# A two-helix minibinder on the aromatic face of a CobQ/CobB/MinD/ParA domain

A phenylalanine projects from a helix of the target, and both helices of the starting binder lean on it. The target is a CobQ/CobB/MinD/ParA nucleotide binding domain-containing protein from Campylobacterales, and its partner is a 73-residue minibinder.

Target sequence: MIKILTVAHTKGGVGKSTLAWNLAHALYEDGEIVRIVDLDFQQTLYFINALSDDKTIEVLQPETIAELLDIFKNNKGYLIVDVGGFDSDINRTAMEKANKIVVPVSSSVTEVIGFQTFKDILKDIDAVSINVVLNNIHPLQKDFTDIEDVIQNENMKLLKTVVRSRKIYKDSLGFGKSVFDTTDKKAIEEMRGLKNELIN

Starting binder: HKKKKKKKEKIKKRLKKQRKAAFNVFKKLARRRKRYAKENPDISDKDIDEYFAKQLKKTLKFQLFMLKKIFKQ

Modelled complex:
Amino acid sequence: MIKILTVAHTKGGVGKSTLAWNLAHALYEDGEIVRIVDLDFQQTLYFINALSDDKTIEVLQPETIAELLDIFKNNKGYLIVDVGGFDSDINRTAMEKANKIVVPVSSSVTEVIGFQTFKDILKDIDAVSINVVLNNIHPLQKDFTDIEDVIQNENMKLLKTVVRSRKIYKDSLGFGKSVFDTTDKKAIEEMRGLKNELIN
Amino acid sequence: HKKKKKKKEKIKKRLKKQRKAAFNVFKKLARRRKRYAKENPDISDKDIDEYFAKQLKKTLKFQLFMLKKIFKQ
């Protein structure tokens, strides 16, 4: 059973933490028990959740590897772990212990090739089940052949779901909401599709 | 007028929540800097401080974005 999904991004930022947020909410909408572990350097998801009126999903902020491992040991549902920023021992542990690692990339082959340090970390921990998702992609882009070729050569899996650039992702987040609190059918379908690819 | 009073109270409550959350974020950032320095004794304080300054700028920008949303409720 897949329970720990680590969303790992090297540059951090609201857009990439948005993916972790909406993935957690997709699971919540299915009736799953889900919690978020915020290891993002900017604490984006903690901050958003603290301002949310609902607080339907718990956000945890472990500061030590011991605290992180205790969360993993006592896990009874899904954990969505948001990892961004510095290479650190706690971030490596979160990726090492993940059942699946989710890597959002937001542009061309150059971005995939250009994060060599992140690929070195994945090799050092013998990471398995590395799942690349195209994120913040222009709504009209249809040709991904170049990206597919690069991902195959890097021994990573490119997911079929493409998360498009949509204002609703930023706007809903700004109010402490997910896309599932909106009427944007395309954003909802993208995030539901991503969730389905990752848990099946 | 009742609508205006309710809106002002909602804004005041959200500002208080944001201040508390922002303080928590900066406290944890300071603790992360200390831990990172301990884990990486070969990285200079200058290089660590440069990275953390960049992260602080991103954090403040995002908190400002959220602050502006408070007044648009």

That phenylalanine is target F47, touched by binder Q18, A21 and V25 from helix 1 and F62, Q63 and M66 from helix 2. Toward its connecting loop the binder covers target F41 and F86, while its C-terminus reaches target F175. Basic side chains along helix 1 face target E63. All structures and binding effects here, however plausible, are computed rather than measured. Each mutant is compared with the baseline, the best design up to that point.

## Helix 2 and the connecting loop

The first mutant combines Y51F and M66P, and predicted binding worsens. In the baseline, binder Y51 lies against target F86 and hydrogen-bonds to its backbone, while binder M66 covers target F47, L51 and G174. The mutant cannot be placed reliably. Phenylalanine lacks the hydroxyl for that bond, and proline probably distorts helix 2, so either could be responsible.

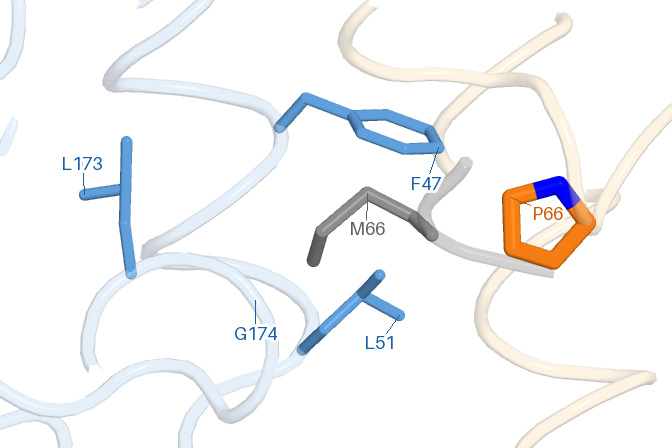
M66P with the mutant laid onto the earlier pose, showing the old side chain in gray, the new in orange, and target F47, L51, L173 and G174 in blue. In every panel, a dashed line is a polar contact in that particular model; a bond that most other predictions lack is treated as absent in the text.

For N40Y with T59I, the prediction is improved binding. Binder N40, in the loop, has no lasting partner, whereas tyrosine reaches target F86 and S88 and hydrogen-bonds to the backbone of D89. On helix 2, isoleucine rests against target Q42, which threonine only grazes. Both plausibly bury more surface, and both enter the baseline.

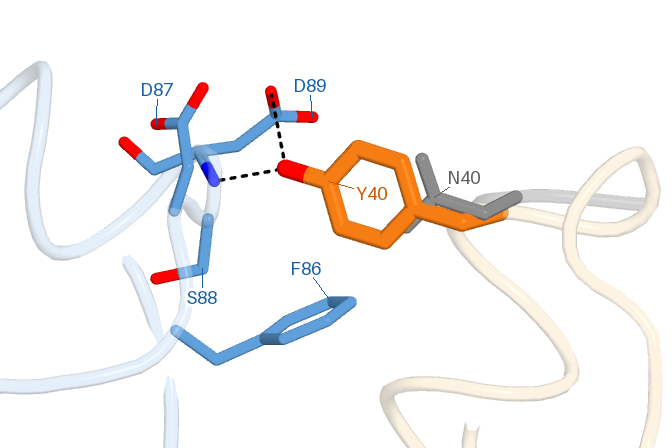
N40Y beside target F86, D87, S88 and D89.

## Helix 1 along target F41 and E63

The L29S and Q73V mutant should, by prediction, bind far less avidly than the baseline. Binder L29 normally sits against target F41, and binder Q73 against target F175. No dependable pose emerges for the mutant. A small polar serine is probably poor cover for an aromatic ring, though its effect cannot be separated from the valine's.

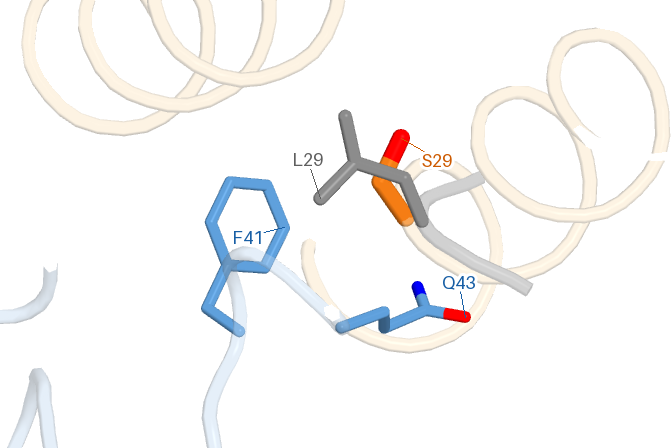
L29S near target F41 and Q43.

K28S with R32Q is expected to leave binding about as it is. Binder K28 lies along target Q43 and Q61 and forms a salt bridge with E63; serine merely brushes Q43. Binder Q32 still touches target F41 but gives up arginine's hydrogen bonds to the backbone of D40 and F41. Binder R31 gains contact with target E63, yet the contacts hardly explain why so much loss is tolerated. The baseline stays.

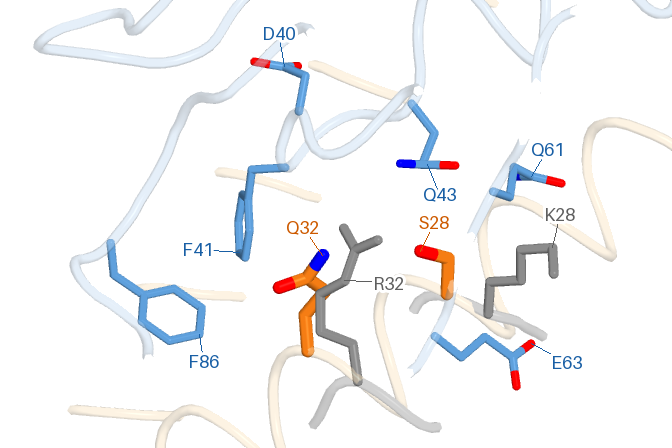
R32Q and K28S with target D40, F41, Q43, Q61, E63 and F86.

The K13R and K28R changes seem to help predicted binding, and both are kept. Binder R13 forms a salt bridge with target D53, where lysine has no stable contact. Binder R28 preserves lysine's contacts and adds a hydrogen bond to target Q61. The charges are unchanged, so arginine's longer reach and extra hydrogen-bond donors are the likely advantage.

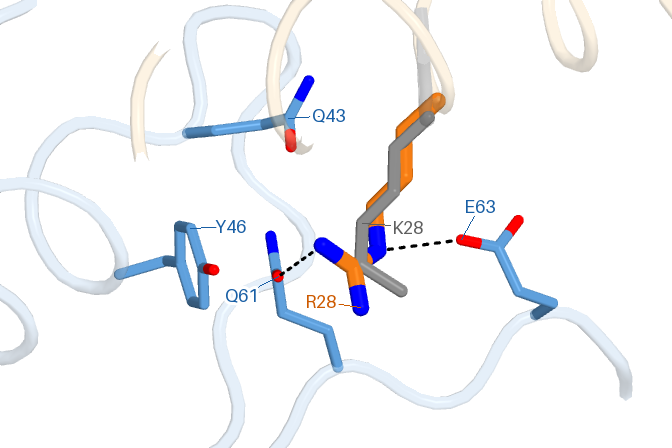
K28R among target Q43, Y46, Q61 and E63.

Next come R13Q, R28L and L29M, and predicted binding worsens sharply. Binder Q13 loses the bridge to target D53. Binder L28 touches target Q43 and E63 but can form neither a salt bridge nor a side-chain hydrogen bond, while binder M29 stays on target F41 as leucine does. Losing both charge pairs is a plausible cause, although none of the changes is tested alone.

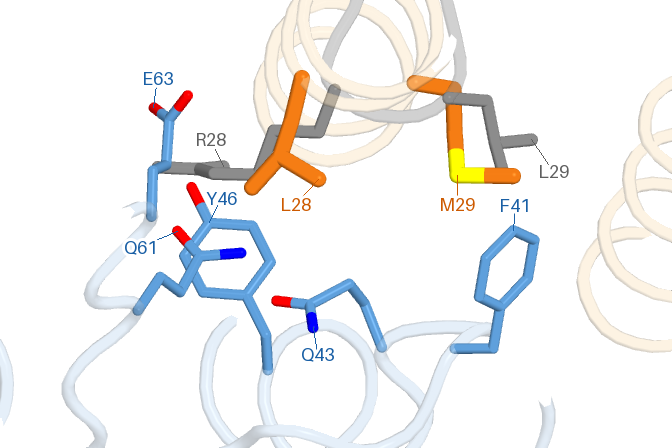
R28L and L29M with target F41, Q43, Y46, Q61 and E63.

## Around target F86 and F41

For Y36F with Y40N, the prediction is impaired binding. Binder residue 36 touches target F86 with or without its hydroxyl. Binder Y40, which in this baseline contacts target F86 and hydrogen-bonds to the backbone of D87, gives way to an asparagine that holds neither. That points to the loop tyrosine as the more important loss.

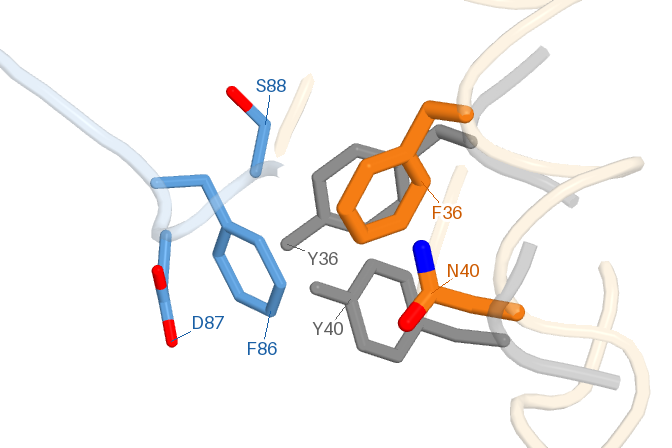
Y36F and Y40N beside target F86, D87 and S88.

The R14H and R32Y mutant is predicted to bind much less avidly than the baseline. It removes the arginine that pairs with target D53 and the one that bonds to the backbone of target D40 and F41. With no trustworthy placement, the new contacts are unknown. Both arginines are replaced by less flexible rings, which may fit poorly here.

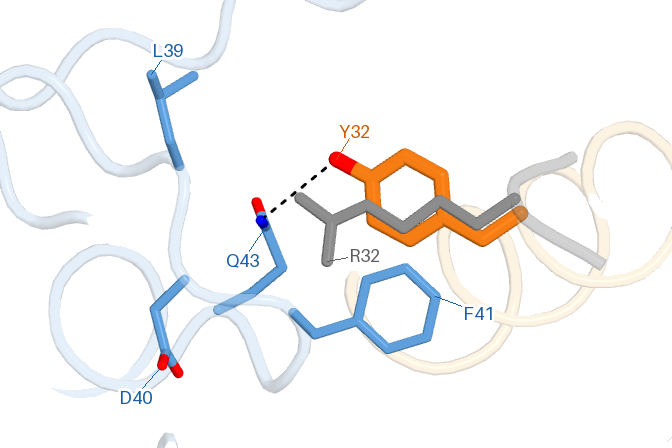
R32Y near target L39, D40, F41 and Q43.

R32Q with Y51M is expected to improve binding, and becomes the baseline. Binder Q32 gives up arginine's backbone bonds and only skims target F41 and E63. Binder M51 stays on target F86, without tyrosine's hydrogen bond or its contact with F41. Meanwhile binder R28 gains bonds to the backbone of target Q61 and P62. That rearrangement, or methionine's flexibility, may outweigh the losses, but the contacts at the changed positions do not explain the gain.

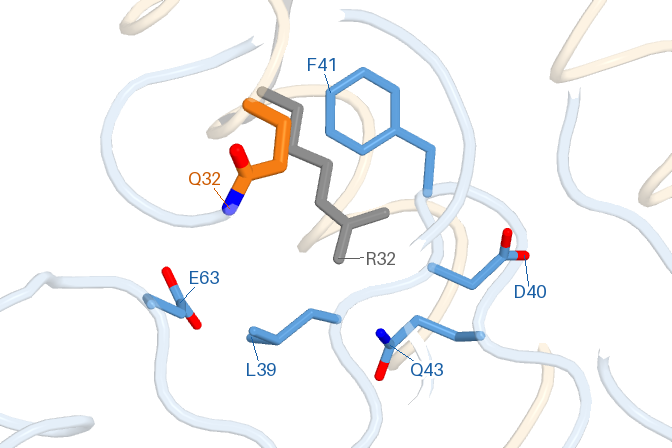
R32Q with target L39, D40, F41, Q43 and E63.

## The patch from target F47 to F175

The Q18H, A30K and K58Q changes appear to help in the model, and all are carried forward. Binder H18 lies on target F47 and L51 as glutamine does, binder Q58 keeps lysine's contact with target Q42, and binder residue 30 stays out of the interface. Binder Q32 also settles against target F41. A histidine ring may suit the aromatic patch, but such similar contacts leave the cause open.

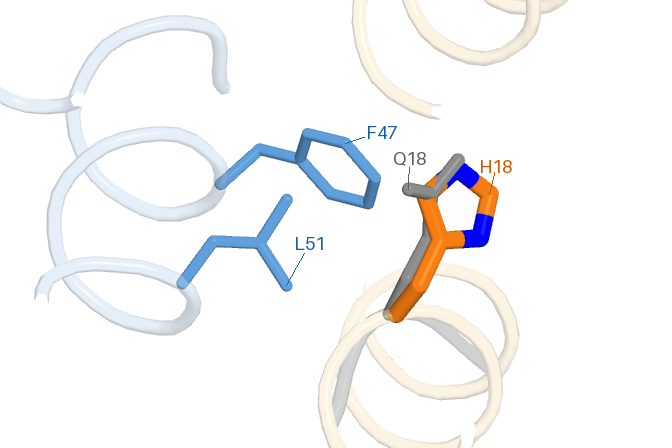
Q18H against target F47 and L51.

With R14L and Y36F together, predicted binding worsens greatly. In the baseline, binder R14 pairs with target D53 and binder Y36 rests on target F86. The changes remove a charge and a hydroxyl at widely separated sites, but the mutant finds no convincing pose, so there are no new contacts to explain the drop.

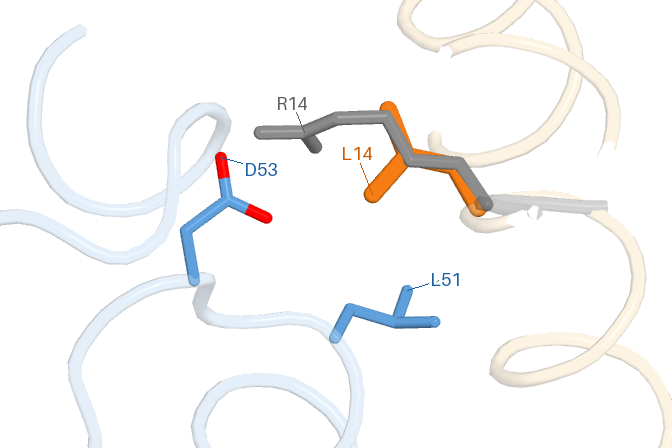
R14L with the mutant laid onto the earlier pose, near target L51 and D53.

For M66I with K69I, the prediction is essentially unaltered binding, and neither is kept. Binder I66 retains target F47, I48 and G174 but loses L51, which binder K17 now touches. Binder I69 adds target G174 to lysine's contact with F175. This largely nonpolar surface seems to accept other hydrophobic shapes without rewarding them.

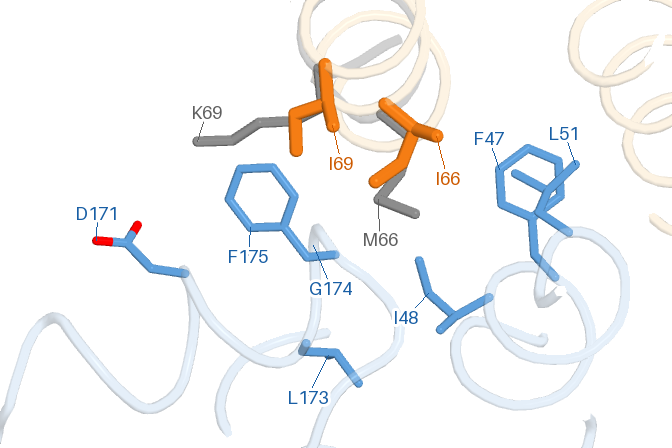
M66I and K69I with target F47, I48, L51, D171, L173, G174 and F175.

The R14L and Q55I mutant should bind more avidly in the model, and it replaces the baseline. Binder L14 exchanges the salt bridge with target D53 for contact with F175. Binder I55 loses glutamine's hydrogen bond to target Q42 but nestles against F41, Q42 and F86. Both put aliphatic carbon beside aromatic rings, a plausible source of the gain. R14L fares badly with Y36F and well here, so it cannot be judged apart from its companion.

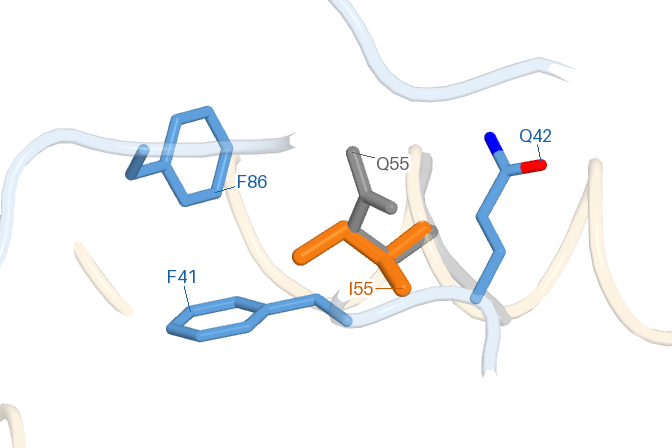
Q55I among target F41, Q42 and F86.

## The polar rim along helix 1

R35Y with K69M is expected to weaken binding severely. Binder R35 holds target E63 by both a salt bridge and a backbone hydrogen bond; tyrosine instead engages target D87, S88, D89 and R92. Binder K69, in this baseline, touches target F175 and bonds to the backbone of K170, D171 and L173, whereas methionine simply rests on G174. The whole binder shifts, and its R13 and L14 lose their partners. The polar bonds of R35 and K69 may help set the helices' register.

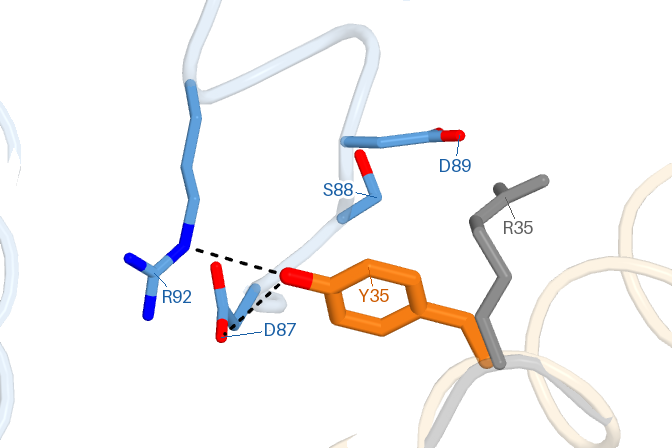
R35Y with the old binder laid onto the new pose, beside target D87, S88, D89 and R92.

The N24D and Y36F changes seem to do little to predicted binding, so the baseline stands. Binder D24 touches and hydrogen-bonds to target Y46 just as asparagine does. Binder F36 keeps target F86 but loses F41. The hydroxyl of binder Y36 therefore looks dispensable, at least in this setting.

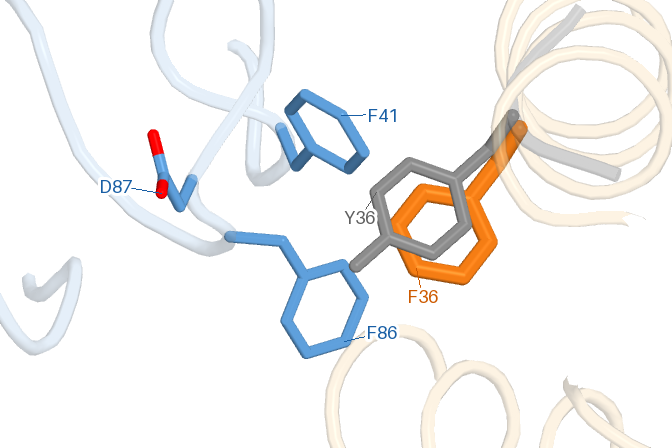
Y36F with target F41, F86 and D87.

## The interface as a whole

The best design is the baseline reached with R14L and Q55I. It carries K13R, R14L, Q18H, K28R, A30K, R32Q, N40Y, Y51M, Q55I, K58Q and T59I. Its interface is modelled with confidence, and its predicted binding is far better than that of the start.

Final binder: HKKKKKKKEKIKRLLKKHRKAAFNVFKRLKRQRKRYAKEYPDISDKDIDEMFAKILKQILKFQLFMLKKIFKQ

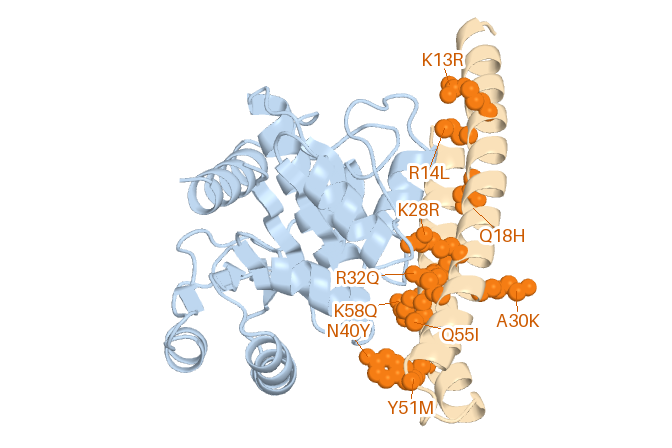
The whole final complex, with the target in pale blue, the binder in pale orange and side chains that differ from the start as orange spheres.

The predictions favor largely nonpolar cover for the target's phenylalanines. Binder H18, A21, F62 and M66 surround target F47. Binder Y36, M51, F52 and I55 cover the target's F41 and F86 pair, and binder L14, M66 and I70 meet target F175. They also favor a side chain at binder position 40 that reaches the target loop around D87, as tyrosine does, and isoleucine at 59 against target Q42.

At the rim, they favor long basic side chains: binder R13 toward target D53, binder R28, R31 and R35 around target E63, and binder K69 near the backbone of target K170 to L173, although isoleucine is tolerated at 69 in one setting.

They argue against proline within helix 2, replacing binder L29, tyrosine at binder 32 or 35, and stripping basic residues from separate target patches at once. Each of these preferences comes from combined changes, so it is best treated as dependent on the rest of the binder.